# A helical minibinder against a RelE/StbE toxin

## The starting interface

The starting design was an 84-residue, three-helix minibinder that lay with its first helix along the target, a type II toxin-antitoxin mRNA interferase toxin of the RelE/StbE family from Verrucomicrobiota. Every structure and outcome here was computed by a prediction model, not measured in a laboratory.

Target sequence: MSQATEIYSREFDSVFLKLPPRIRELVEAKIRDLGSHLADFPHRRLKGRSEYRLRAGDYRIIYEFDRARNILYLIAIGHRREVYR

Starting binder: DYYREWLESLKNLVKIYKEILKQEREEGDKERAKKLASLLKLLIRWKNSAEKFVEAGEKGAGKKELESLKKEFLKDQKEHRAAQ

Co-folded model of the target and the binder:
Amino acid sequence: MSQATEIYSREFDSVFLKLPPRIRELVEAKIRDLGSHLADFPHRRLKGRSEYRLRAGDYRIIYEFDRARNILYLIAIGHRREVYR
Amino acid sequence: DYYREWLESLKNLVKIYKEILKQEREEGDKERAKKLASLLKLLIRWKNSAEKFVEAGEKGAGKKELESLKKEFLKDQKEHRAAQ
Repeated sequence: MSQATEIYSREFDSVFLKLPPRIRELVEAKIRDLGSHLADFPHRRLKGRSEYRLRAGDYRIIYEFDRARNILYLIAIGHRREVYR
Repeated sequence: DYYREWLESLKNLVKIYKEILKQEREEGDKERAKKLASLLKLLIRWKNSAEKFVEAGEKGAGKKELESLKKEFLKDQKEHRAAQ
């Protein structure tokens, strides 16, 4: 119900701001969906890591979250061929 | 009004699950897709019982009926969360 507080890393912002406008809009929409449902979202954890990934088209958003405080930490974003296969 | 907004958010979550399930199938992750399909089934059950509660309230159902319907959707909520 309540939208999570979004905290963006420097690494995330450096890539995000260079994305085409259509891709930025898609990424923003996916983050909004994730942040409105932190408790019940079908989170996918990266194998052998503490972080999670979210697909936005050909891009992958790497994140962590604090369910109790309703905080979403946007760690990184990149093209699937550059970040994770 | 709070419950109506909550129900619409829950319906949105069902749509999100369906889209992600499609993505997992496209990527060929059969075990992940199987689990997500199971969770989606429980989520839809929860959404349906929540919808019965909200609609009954909007139609002016009595307190006893609303309490029974609320207990039912809370049970479904718990089952979905426990399966995650």

The binder's Leu13, Ile16, Tyr17, Ile20 and Leu36 covered the target's helical Asp33 and its loop from His37 to Pro42. Binder Trp46, Arg81 and Gln84 gathered around target Asp40. Nearby, the binder's Glu19, Glu24, Glu26, Glu27 and Asp29 faced a basic patch made of target Lys30, Arg44, Arg53, Arg55 and Arg60. Each mutant was made from, and compared with, the best design so far, called the reference.

## The hydrophobic face and its charged rim

Changing Leu36 to Phe, in helix 2, sharply lowered predicted affinity relative to the reference. Leucine had rested against target Pro42, and the mutant could not be placed reliably on the target. Phenylalanine is just as nonpolar but larger and flatter, so it may not have fitted the space.

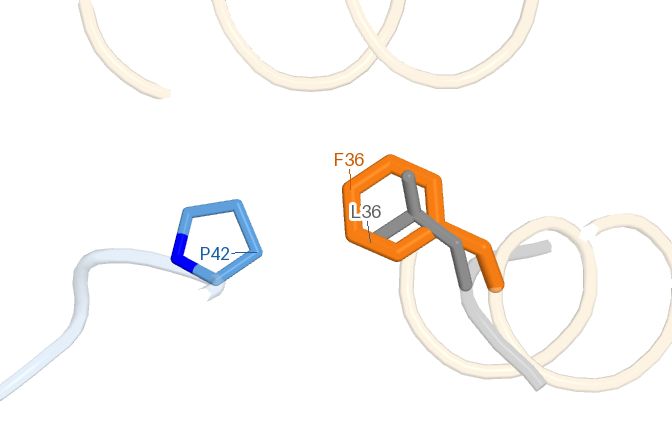
Leu36 to Phe near target Pro42, with the old side chain in gray, the new one in orange and target residues in blue. The close-ups each come from a single predicted structure, whose polar contacts are dashed; some don't hold up in repeat predictions, and the text doesn't count them.

Replacing Leu13 with Asn, in helix 1, made the modelled hold much looser. Leucine had lain against target His37 and Asp40; with asparagine, no dependable binding mode emerged. A shorter, polar side chain probably covered this surface poorly, and an amide is costly to bury without hydrogen-bond partners.

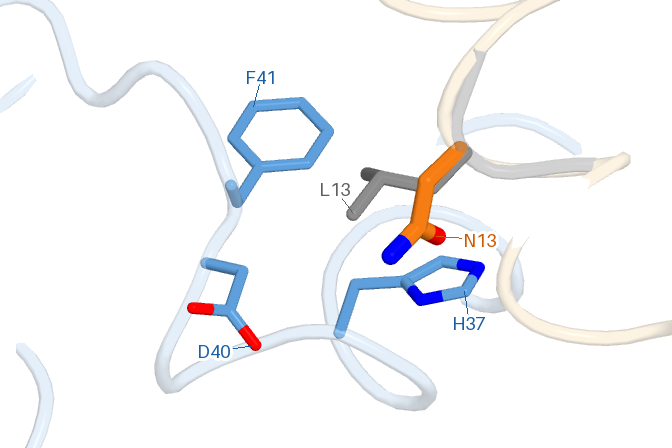
Leu13 to Asn, laid onto the earlier design's pose, with target His37, Asp40 and Phe41.

For Glu19 to Gly with Glu27 to Pro, both in helix 1, the prediction was greatly weakened binding. Glu19 had paired with target Lys30, and Glu27 with Arg44, Arg53, Arg55 and Arg60. Neither new residue kept a lasting contact, and new interactions of binder Ser9 and Asn12 with target His37 did not compensate. Both replacements remove charge and tend to destabilize helices, so their effects could not be separated.

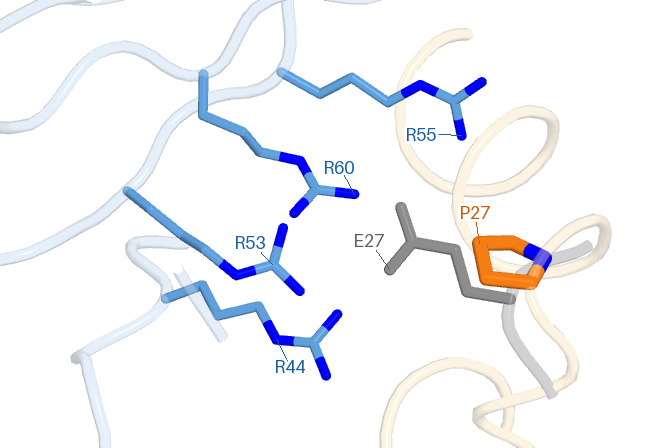
Glu27 to Pro, with target Arg44, Arg53, Arg55 and Arg60.

According to the prediction, the mutant combining Ser9 to Gln and Leu13 to Pro bound far worse than the reference. Ser9 had only grazed target His37, whereas Leu13 had sat firmly against it, and the mutant's placement was uncertain. Proline in the middle of helix 1 was the likelier cause, though it was not tested alone.

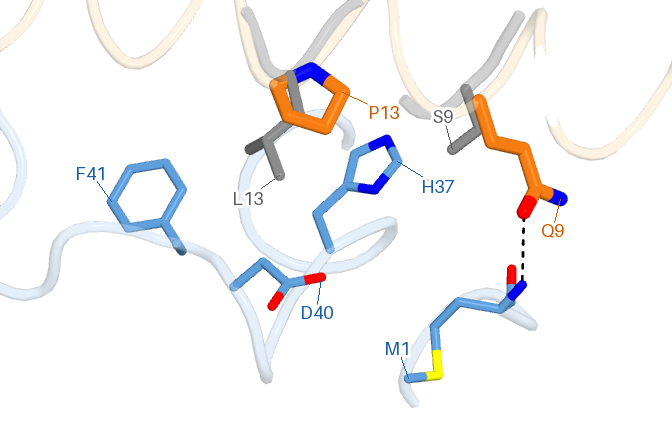
Leu13 to Pro and Ser9 to Gln, with target Met1, His37, Asp40 and Phe41.

The mutant carrying Gln23 to Met and Arg81 to Ile was expected to bind much less avidly. Gln23, in helix 1, had leaned on target Arg55, while Arg81, in helix 3, had formed a salt bridge with Asp40. No reliable complex was obtained. Both replacements put hydrocarbon-rich side chains opposite charges, and either could have done the damage.

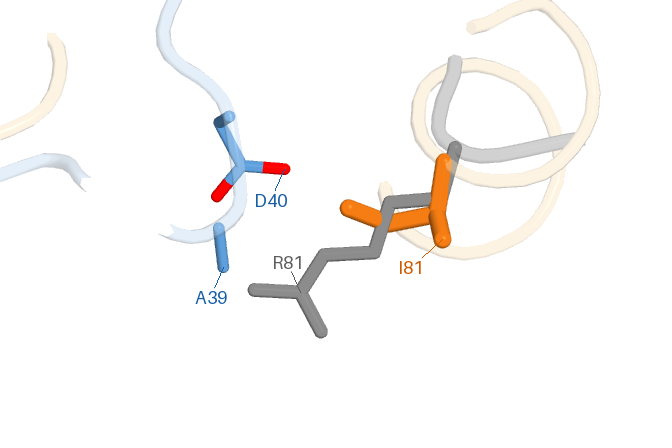
Arg81 to Ile, laid onto the earlier design's pose, with target Ala39 and Asp40.

Ser9 to Ala together with Ile16 to Leu also lowered predicted affinity steeply. Ile16, in helix 1, had fitted against target Asp33 and Phe41, and the mutant found no convincing position. The contacts did not explain so large a loss from such mild replacements, although isoleucine's branching may matter here.

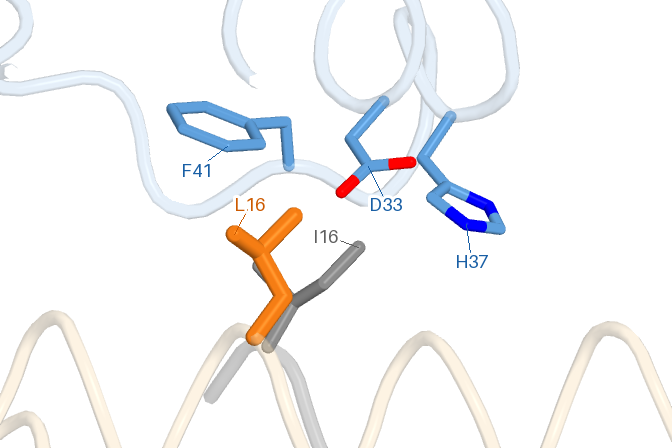
Ile16 to Leu, with target Asp33, His37 and Phe41.

## The basic patch and the binder's N-terminal end

Changing Glu5 to Gln and Gln23 to Glu, both in helix 1, tightened the predicted hold. Position 5 had no persistent target contact before or after. Glu23 stayed against target Arg55 and added a salt bridge to Lys30, although binder Glu19 now lay near the like-charged Asp33, and binder Arg32 near Arg44. The new bridge was a plausible source of the gain, but the pair was not tested separately. This mutant became the reference, carrying both replacements forward.

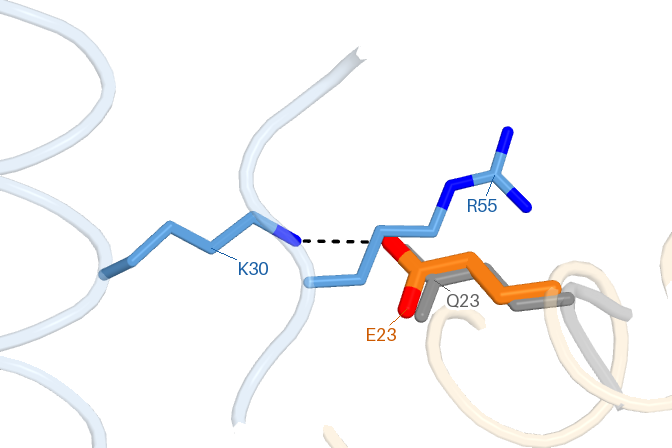
Gln23 to Glu, with target Lys30 and Arg55.

With Glu23 to Tyr, computed binding was greatly weakened. Tyrosine kept neither the bridge to target Lys30 nor the contact with Arg55. The binder shifted, losing the hydrogen bond from its Asn12 to target His37 and the bridge from its Glu26 to Arg55. A bulky, neutral ring apparently could not stand in for a carboxylate between basic residues.

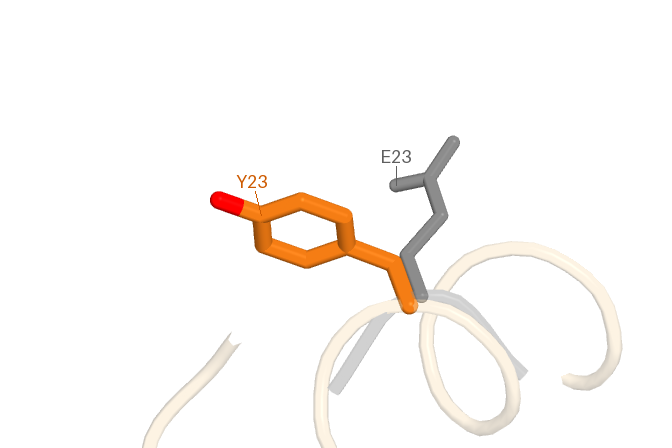
Glu23 to Tyr, with the old binder laid onto the new pose and no target residue close enough to be drawn.

The Arg32 to Trp mutant, altered in helix 2, was predicted to bind better than the reference. Arginine had hydrogen-bonded to the backbone of target Pro42 and His43, but had also held its positive charge beside Arg44. Tryptophan lay against Pro42, His43 and Arg44, probably relieving repulsion while offering a broad surface for packing. Binder Glu24 switched from Arg44 to bridges with Arg53 and Arg55, while binder Glu23 and Glu26 let go of Arg55. Trp32 was kept in the new reference.

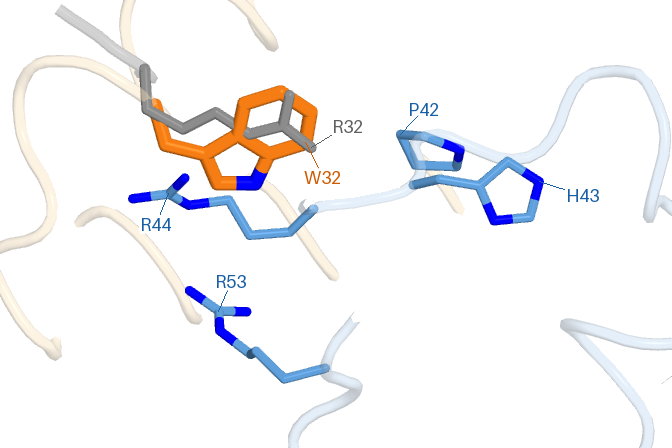
Arg32 to Trp, with target Pro42, His43, Arg44 and Arg53.

The Gln5 to His mutant was expected to bind about as avidly as the reference. Neither side chain engaged the target consistently from this early part of helix 1, and glutamine stayed.

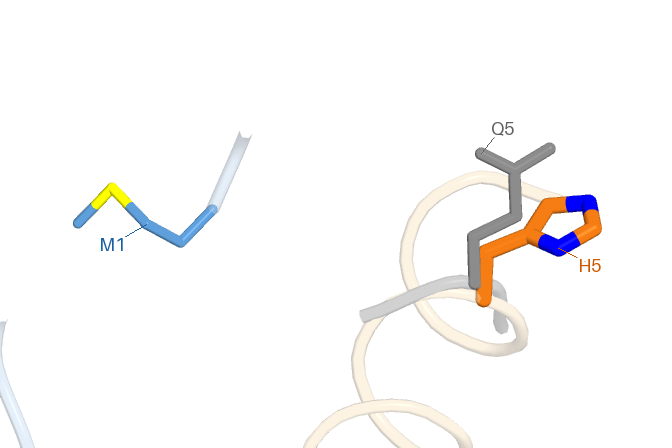
Gln5 to His, with target Met1.

Changing Glu24 to Gln, in helix 1, lowered predicted affinity. Salt bridges to target Arg53 and Arg55 gave way to a hydrogen bond with Arg44. Binder Glu27 also lost its bridge to target Arg80, though Glu23 gained a backbone hydrogen bond with Arg55. Since glutamine is nearly the same size as glutamate, the result pointed to the charge itself.

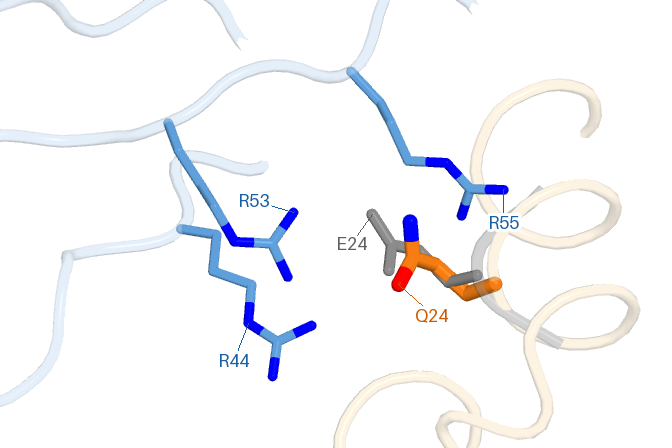
Glu24 to Gln, with target Arg44, Arg53 and Arg55.

## Helix 1 beside target His37

Replacing Leu13 with Ile loosened the modelled hold. Isoleucine still met target His37 but touched Phe41 in place of Asp40. Taken with the asparagine result, this suggested that the position needed leucine's shape as well as its nonpolar character.

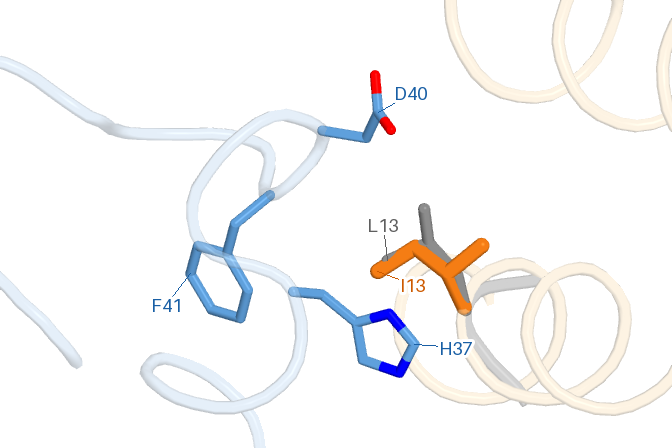
Leu13 to Ile, with target His37, Asp40 and Phe41.

For Ser9 to Met with Arg81 to Met, the prediction was weaker binding. Met9 reached target Met1 and His37, and binder Trp6 also came against Met1. Met81, however, merely brushed target Asp40, where arginine had made a salt bridge. The lost ion pair may have outweighed the added packing, though neither replacement was tried alone.

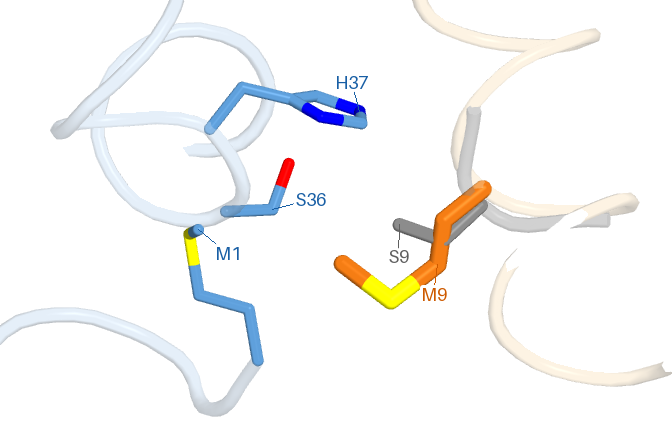
Ser9 to Met, with target Met1, Ser36 and His37.

## Around target Pro42 and the binder's outer surface

The mutant combining Asp29 to Trp and Trp32 to Met was predicted to bind far worse than the reference. Asp29, in the loop after helix 1, had bridged target Arg44 and Arg53; tryptophan there simply lay against Arg53. Met32 touched Arg44 but left Pro42 and His43, and binder Glu24 swung back to Arg44. Moving the aromatic ring thus seemed to sacrifice both charge pairing and coverage of the target's loop.

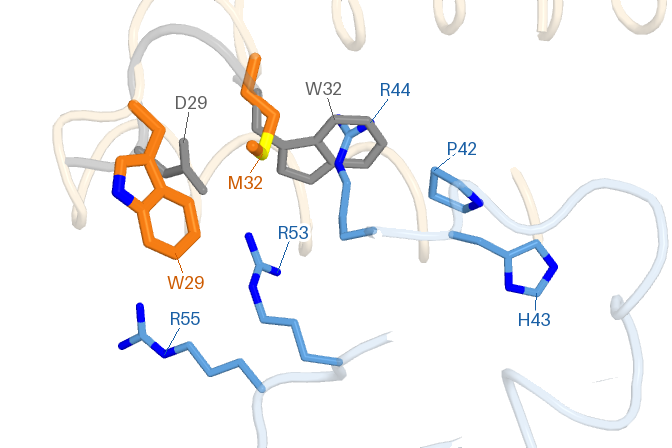
Trp32 to Met and Asp29 to Trp, with target Pro42, His43, Arg44, Arg53 and Arg55.

The Gln5 to Met mutant was expected to bind much as the reference did. Like histidine, methionine found no stable partner on the target, and it was not retained.

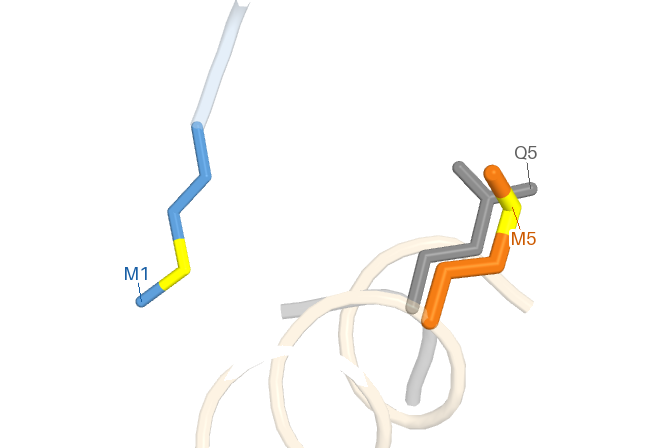
Gln5 to Met, with target Met1.

Asp29 to Leu with Leu36 to Phe lowered predicted affinity drastically. The binder adopted a different orientation: Leu29 met target Pro42 instead of Arg44 and Arg53, and position 36 moved from Pro42 to Asp33. Phe36 had already fared badly alone in the starting design, so the loss could not be pinned on removing the aspartate.

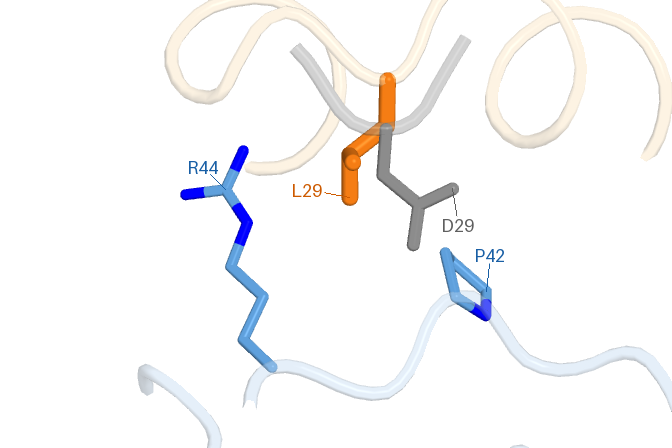
Asp29 to Leu, with the old binder laid onto the new pose, beside target Pro42 and Arg44.

Changing Ile20 to Ala and Arg81 to Phe left the computed hold much looser. Ile20, in helix 1, had covered target Phe41 and Pro42, whereas alanine scarcely reached Pro42. Phe81 lay against target Asp40 without a charge to pair with it, and binder Trp46 lost its contact there. A hydrophobic gap and a missing salt bridge could both have contributed.

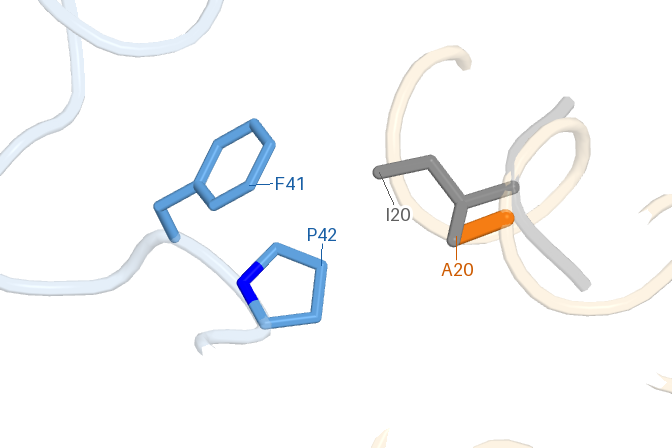
Ile20 to Ala, with target Phe41 and Pro42.

With Glu51 to Gln, in helix 2, predicted binding was essentially unchanged. Neither residue made lasting contact with the target, which probably explained why this charge was dispensable. The reference was kept.

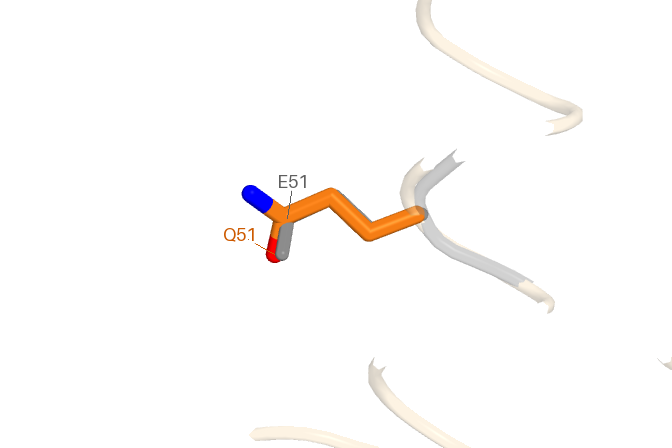
Glu51 to Gln, with no target residue close enough to be drawn.

## What the target wants

The best design carried Glu5 to Gln, Gln23 to Glu and Arg32 to Trp. It was predicted to bind far better than the start, with a confidently modelled interface.

Final binder: DYYRQWLESLKNLVKIYKEILKEEREEGDKEWAKKLASLLKLLIRWKNSAEKFVEAGEKGAGKKELESLKKEFLKDQKEHRAAQ

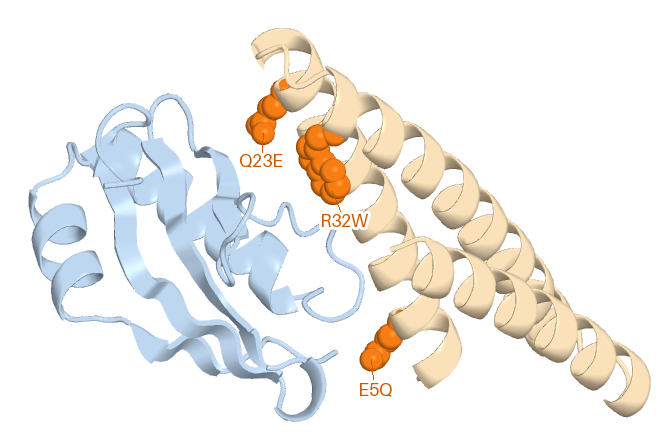
The whole final complex, with the target in pale blue, the binder in pale orange and side chains that differ from the start as orange spheres.

The predictions favored closely fitted nonpolar side chains over the target's surface from Asp33 to Pro42: binder Leu13, Ile16, Ile20 and Leu36, extended by Trp32 across target Pro42, His43 and Arg44. Leucine was preferred at positions 13 and 36 in single replacements, while the evidence for the isoleucines came from paired ones. Binder Tyr17, Trp46 and Gln84 also lined this region but were never varied.

Around that core, the predictions favored complementary charge. Binder Glu23 suited target Lys30, and Glu24 suited Arg53 and Arg55. Paired replacements gave less direct support for acids at binder positions 27 and 29, facing the target's arginines, and for Arg81 opposite target Asp40. Binder positions 5 and 51 tolerated change. The modelled outcomes argued against a positive charge beside target Arg44, neutral residues in place of the bridging acids at positions 23 and 24, proline or glycine in helix 1, and even modest reshaping of the hydrophobic face.